Engineer: The target is TIP41-like protein from Endopterygota, possibly a single domain of it: MVFYKNSLKLIHEQGAVLEFNAMDALKCVKEIDPTLKVDCAEEWQVTRPGALLEEKFKPFDWTFSSNYQGTMNEHFREEDSEEGINFDKLMQREPIIFSSEVSLFEDELHDHGVSSCTVKIRVMPSGYYILLRFFLRVDNVLMRMHDTRFHYEIENNYIMKEFTT

The starting design is a 77-residue minibinder: MSKKNKTRLTKDNFLEVAIEELDEIEEEVDDDEVKEEIKEAKEYLKEHPEAKLLIILRSQKGGKEFYIFIFIFIKTN

Modelled complex:
């Protein structure tokens, strides 16, 4: 299921626009390991008694990954950083003005697992914190999780981004 | 494994960009009530030049689109 009408968009003082949407997230989905085969319970595969893994399933159907890290307009300039997100600032007891979760896509892999891409946001007077998570579980085969975290403070002219696999 | 980035913001034109983004959403939506909410958001933004961050959440529930607009300000003495 693709939630093409769901989105989160953040417009910053400097004109930078950070967006999360389903279509852009789907464009980042790629097959990662073509040598890893996954058995598929598709109609014609399930109806063949004794079918082997290599006969039941195309390798790209469920062994995929996504490196989606949000959609940024032309007013962003990425620089590598020795510093990560400052957890001490995040642990300060600011009131949470707003929090929400936005689903971009999810699939039950024909009952053989789950895949999802979700965005969680927490808004504080000082700015925001975002967790973008891609999750894939193929039952009895693999589990994959990619987290992209964003921390923005209004006084800054930058967003801290941290990608974890 | 993690990768850490500092994404720099390079231009100071918040009001212009925010209005352009709201105009784009207004053109895309079919619902007249949502169009009116967008017009109200644009008027609010023009009346509050101290706004420094606009957050727009769009979600669909039961076949109907919902929009949430969050405006963040820096307070001044």
């Amino acid at each position: 299921m693709v939630f093409y009408k769901n989105s989160l968009k953040l417009i910053h003082e400097q004109g930078a626009v950070l967006e999360f949407n389903a279509m852009d997230a789907l464009k980042c989905v790629k097959e990662i390991d073509p040598t890893l085969k996954v058995d598929c319970a598709e109609e014609w595969q399930v109806t063949r008694p004794g079918a082997l893994l290599e006969e039941k399933f195309k390798p790209f159907d469920w062994t995929f990954s996504s490196n989606y890290q949000g959609t940024m307009n032309e007013h962003f300039r990425e620089e590598d950083s020795e510093e990560g997100i400052n957890f001490d600032k995040l642990m300060q007891r600011e009131p949470i003005i707003f929090s929400s979760e936005v689903s971009l896509f999810e699939d039950e892999l024909h009952d053989h697992g789950v895949s999802s891409c979700t965005v969680k946001i927490r808004v504080m007077p000082s700015g925001y914190y975002i967790l973008l998570r891609f999750f894939l579980r193929v039952d009895n085969v693999l589990m994959r999780m990619h987290d992209t975290r964003f921390h923005y403070e209004i006084e800054n002219n930058y967003i801290m981004k941290e990608f974890t696999t | 494994m993690s990768k850490k980035n500092k994404t720099r913001l390079t231009k100071d034109n918040f009001l212009e960009v925010a209005i352009e983004e709201l105009d784009e959403i207004e053109e895309e939506v079919d619902d007249d009530e949502v169009k009116e909410e967008i017009k109200e958001a644009k008027e609010y933004l023009k009346e509050h030049p101290e706004a420094k961050l606009l957050i727009i959440l769009r979600s669909q529930k039961g076949g109907k689109e919902f929009y949430i607009f969050i405006f963040i300000f820096i307070k001044t003495n």

Where do they meet?

Analyst: Binder strand 1 runs along target residues 77–81 and 159–165. Strand 2 pairs with target residues 7–13, and helix 1 and strand 3 add side-chain contacts. Every structure and binding change here is a computational prediction, not a measurement. Each design is compared with the template, the best so far.

Engineer: True or false: T10L with V17A strengthens binding.

Analyst: False; predicted binding is essentially unchanged, so the template stays. Loop residue 10 keeps its backbone hydrogen bond to target H75, and leucine adds packing against H75, F76 and R77. In helix 1, alanine still reaches target G15.

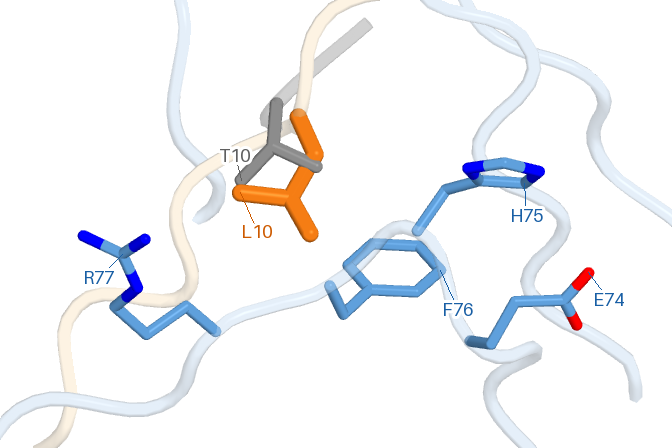
T10L beside target E74, H75, F76 and R77, with the old side chain gray, the new one orange and target residues blue. These views use one predicted model apiece and draw its polar contacts as dashes; some don't hold up in repeat predictions, and the text doesn't count them.

Engineer: True or false: T7L, L9P and L57I would cost some binding.

Analyst: False; modelled binding is retained, though nothing carries forward. Leucine 7 in strand 1 adds contact with target F150, I159 and K161. Loop proline 9, lacking an amide hydrogen, loses the backbone bond to target N157 and much packing, while isoleucine 57 in strand 2 loses target V102. Gains and losses may cancel.

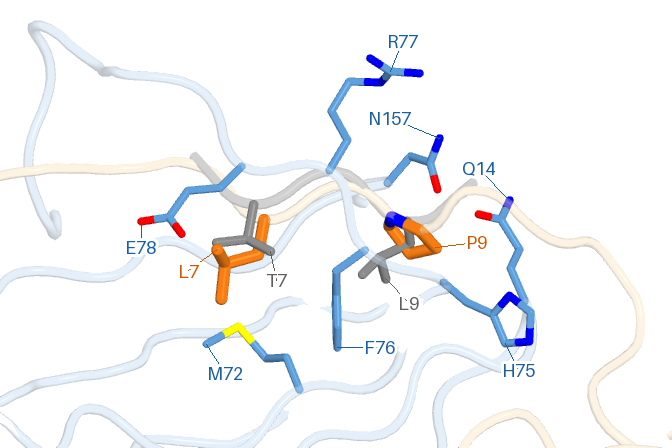
L9P and T7L near target Q14, M72, F76 and N157.

Engineer: Do F14A, E21G and L53M make this binder stickier?

Analyst: No, it is predicted to be less sticky. In helix 1, alanine loses the phenylalanine's packing on target I11 and H12, and glycine gives up the salt bridge to target K9. Methionine 53 in strand 2 keeps the leucine's partners, so the helix mutations are likelier causes.

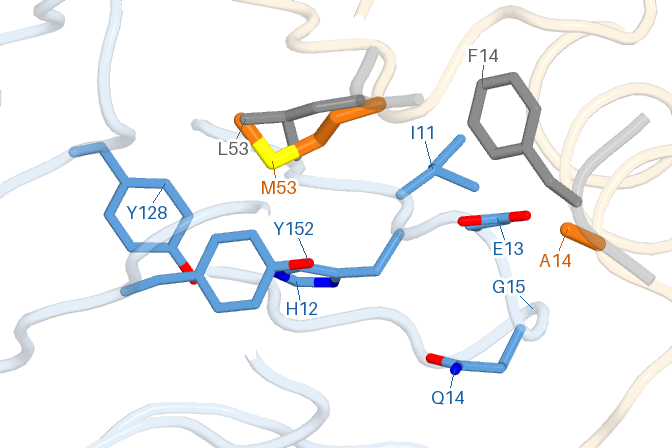
L53M and F14A with target I11, H12, Y128 and Y152.

Engineer: True or false: K11R, D12N and A18V strengthen binding.

Analyst: False; computed binding gets weaker. Loop residue 11 stays against target H75 but loses its backbone bond to Q14, which may matter. Residue 12 remains peripheral, and valine 18 in helix 1 adds packing on target I11.

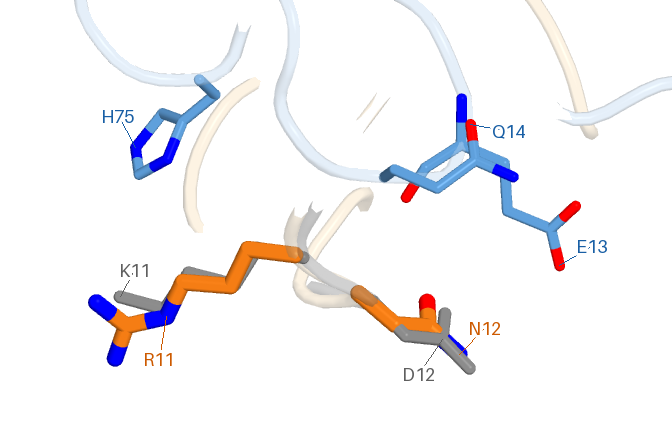
K11R and D12N near target E13, Q14 and H75.

Engineer: True or false: L9I with F14Y would cost some binding.

Analyst: True, the prediction is a loss. Isoleucine no longer reaches target Y152 and I159, and tyrosine keeps the ring packing but loses the backbone bond to target E13. Neither is tested alone, so the cause stays open.

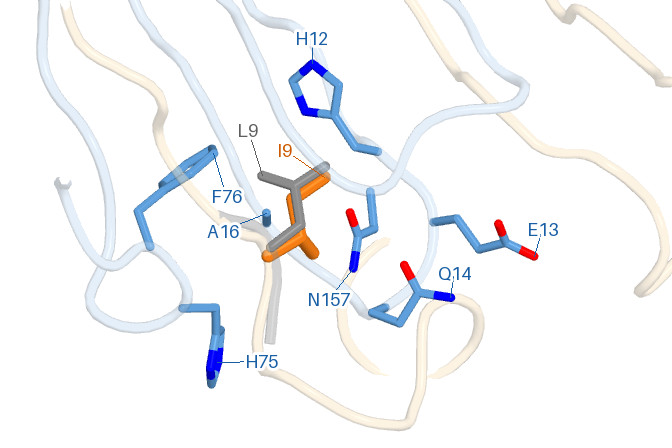
L9I beside target H12, Q14, A16, F76 and N157.

Engineer: Do K4H and F14L make it stickier?

Analyst: No, about equally sticky in the model, so the template stands. Histidine in strand 1 keeps the backbone bond to target S81 and adds packing there. Leucine 14 still covers target I11, H12 and E13 without the E13 backbone bond, suggesting that neither that bond nor an aromatic ring is essential.

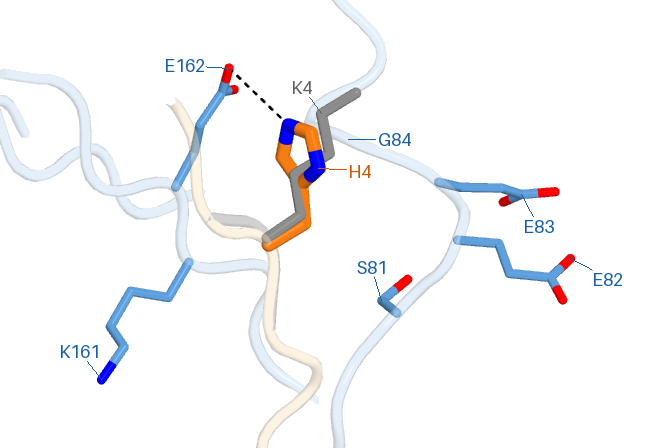
K4H among target S81, E83, G84 and E162.

Engineer: True or false: R8K with L9V strengthens binding.

Analyst: True, predicted binding improves, and this becomes the template. Yet loop residue 8 loses its salt bridge to target E79 and backbone bond to R77, and valine 9 leaves the leucine's pocket around target F76, Y152 and I159. Binder I70 gains target V123, but the contacts don't really explain the improvement.

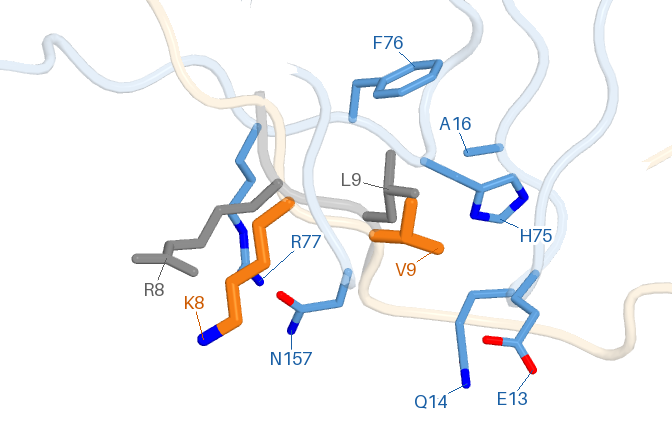
L9V and R8K near target Q14, H75, F76 and R77.

Engineer: True or false: N5Y with T7L would cost some binding.

Analyst: True, and the predicted loss is large. Tyrosine 5 extends from target E78 to E79 and K161, while leucine 7, replacing a loosely engaged threonine, settles among target M72, F76, F150 and I159. Both strand 1 residues gain contacts, so more contact alone is a poor guide.

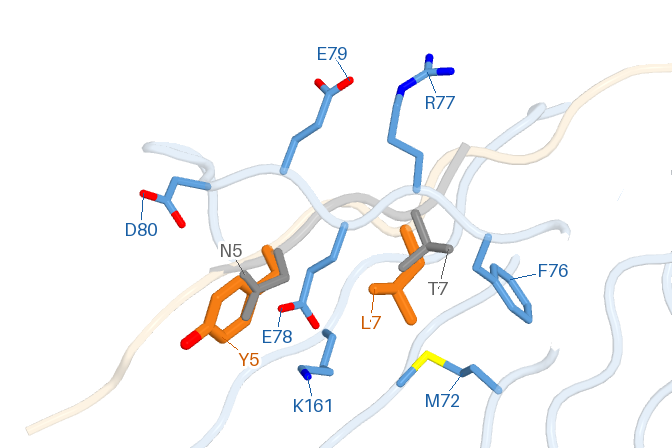
T7L and N5Y with target M72, F76, E78, E79 and K161.

Engineer: Do N5Q and I55R make it stickier?

Analyst: No, far less sticky by prediction. Glutamine 5 gains hydrogen bonds to target E78 and K161. In strand 2, isoleucine's contacts with target L10, I121 and V123 give way to arginine against L8, F98 and I121. A charge in that hydrophobic patch is plausibly costly, though the glutamine may contribute.

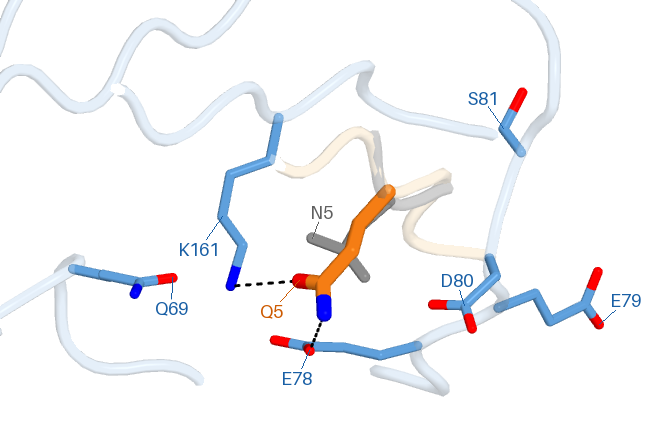
N5Q near target E78, E79, D80 and K161.

Engineer: True or false: S2D with E65Q strengthens binding.

Analyst: False; modelled binding gets weaker. Serine 2 in strand 1 only grazes target E162, and aspartate finds no lasting partner. In strand 3, neutral glutamine trades the salt bridge with target K5 for a hydrogen bond to its backbone. Binder R58 also loses K5, so weaker anchoring there may be responsible.

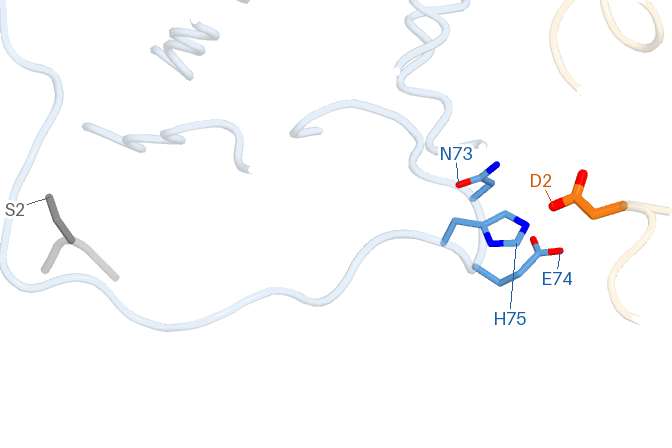
S2D with target N73, E74 and H75, the old binder overlaid on the new pose.

Engineer: True or false: D12E with L54G would cost some binding.

Analyst: False; binding is expected to hold, and the template stays. The longer loop glutamate makes a hydrogen bond to target H75. Glycine in strand 2 loses packing on target I11 but keeps the backbone bond, which may be this position's main job.

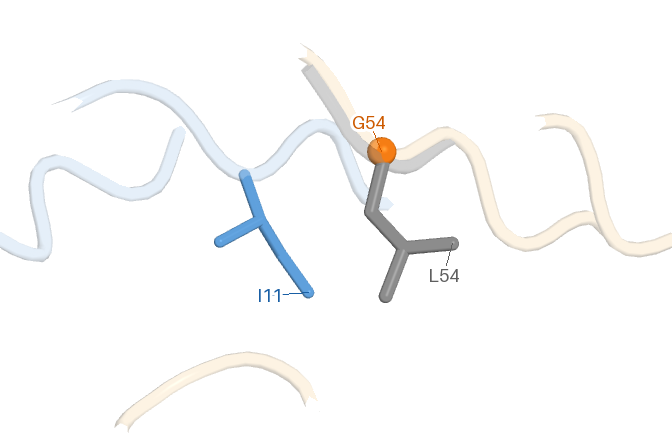
L54G beside target I11.

Engineer: Do K8W, K52W and I70S make it stickier?

Analyst: No, less sticky in the prediction. Tryptophan 8 remains marginal. Tryptophan 52 in strand 2 spreads onto target V123, G127 and Y152 but forfeits the E13 salt bridge. Small, polar serine 70 in strand 3 abandons target F98 and V123, and neighbouring binder residues lose those partners too, suggesting a loosened hydrophobic patch.

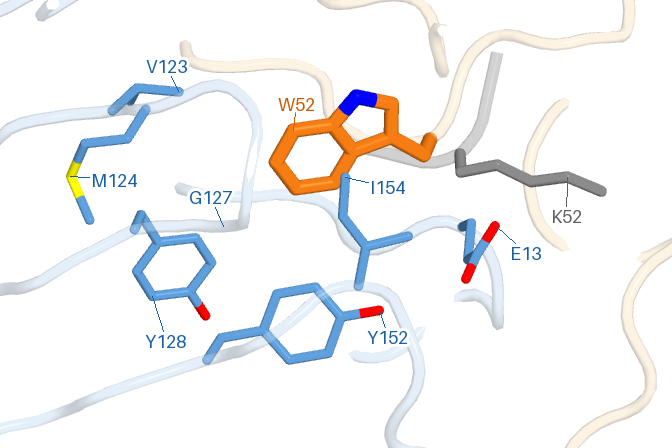
K52W among target E13, V123, G127, Y152 and I154.

Engineer: True or false: S2T with F73P strengthens binding.

Analyst: True, computed binding improves, giving a new template. Threonine, well suited to strands, forms a backbone bond to target S81 and packs against E162. Loop residue 73 only brushes target I154 either way, but binder I72 gains target V123 and binder I74 moves to target I97. Either mutation could be responsible, and the gain comes despite binder K52 losing its salt bridge.

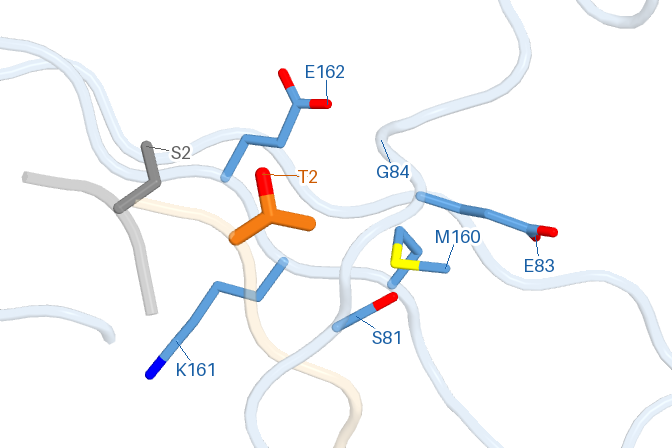
S2T near target S81, G84 and E162, the old binder overlaid on the new pose.

Engineer: True or false: V9P, L53T and S59K would cost some binding.

Analyst: False; it gains predicted binding and becomes the template. Proline 9 has no stable target contact. In strand 2, threonine 53 exchanges broad packing for a hydrogen bond to target Y152. Lysine 59 reaches where serine cannot, bonding to target S100 and the E101 backbone and lying against V102. These polar contacts may help, though none is isolated.

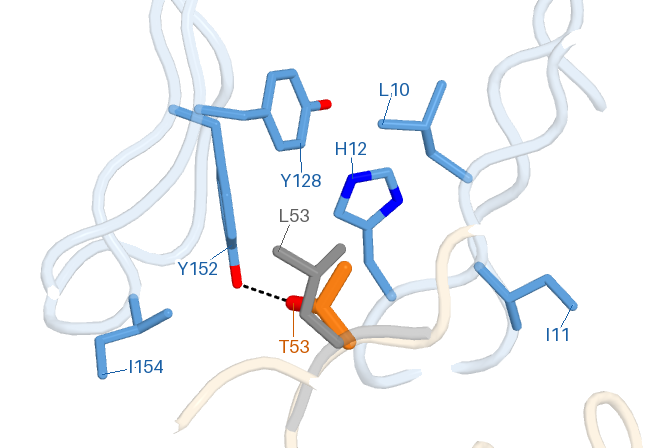
L53T with target H12, Y128, Y152 and I154.

Engineer: Do K4N, N5Y and K52G make it stickier?

Analyst: No, far less sticky in the model. The backbone partner of residue 4 switches from target E79 to S81, and that of residue 5 from target I159 to K161. Strand 1 thus slips two residues, back to its starting alignment. Glycine 52 also removes the salt bridge to target E13, which this template has regained. Both effects could hurt.

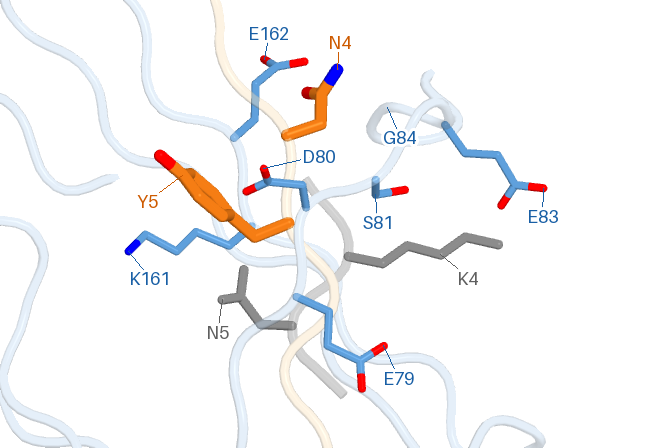
N5Y and K4N near target E79, S81, G84 and K161, the old binder overlaid on the new pose.

Engineer: True or false: T7L with L57I strengthens binding.

Analyst: False; predicted binding falls sharply. Threonine 7 pairs with target N157, whereas leucine pairs with I159 and enters the pocket by M72, F76 and F150, again shifting strand 1. Isoleucine 57 loses target V102. Both mutations are tolerated alongside L9P in the starting design, which already has that alignment, so leucine may be costly here because it pulls the strand back.

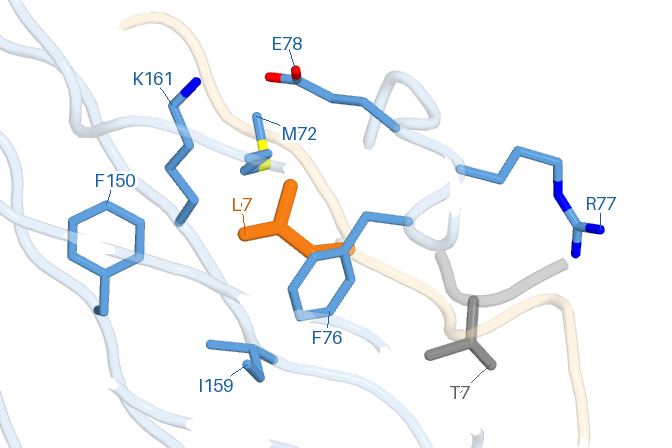
T7L among target M72, F76, F150 and I159, the old binder overlaid on the new pose.

Engineer: Which design is best overall?

Analyst: The one carrying S2T, R8K, L9P, L53T, S59K and F73P, with a confidently modelled interface and far better predicted binding than the start: MTKKNKTKPTKDNFLEVAIEELDEIEEEVDDDEVKEEIKEAKEYLKEHPEAKTLIILRKQKGGKEFYIFIFIPIKTN

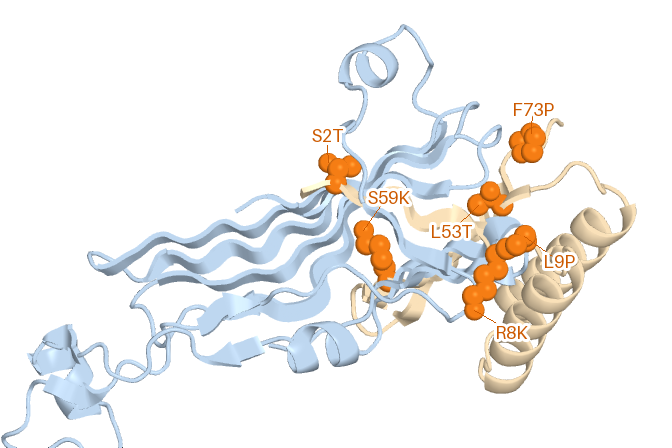
The final complex, target pale blue and binder pale orange, with side chains that differ from the start as orange spheres.

Engineer: So what does this target want from a binder?

Analyst: The predictions favor backbone pairing along two strands: binder K3, N5 and T7 with target K161, I159 and N157, and binder residues 52, 54, 56 and 58 with target E13, I11, K9 and S7. They favor hydrophobic side chains at binder 55, 57, 68, 70 and 72, covering the patch around target L8, L10, F98 and V123, and a sizeable nonpolar one at 14 over target I11.

Around that core, the best design matches charges: binder E21 to target K9, E65 to target K5, and K52 to target E13. Binder T2, T53 and K59 add hydrogen bonds. Since mutations come in groups, these preferences are inferences. The predictions argue against charged or small polar residues at 55 and 70, stripping those salt bridges, and bulky residues at 5 or 7 that add contacts while shifting strand 1.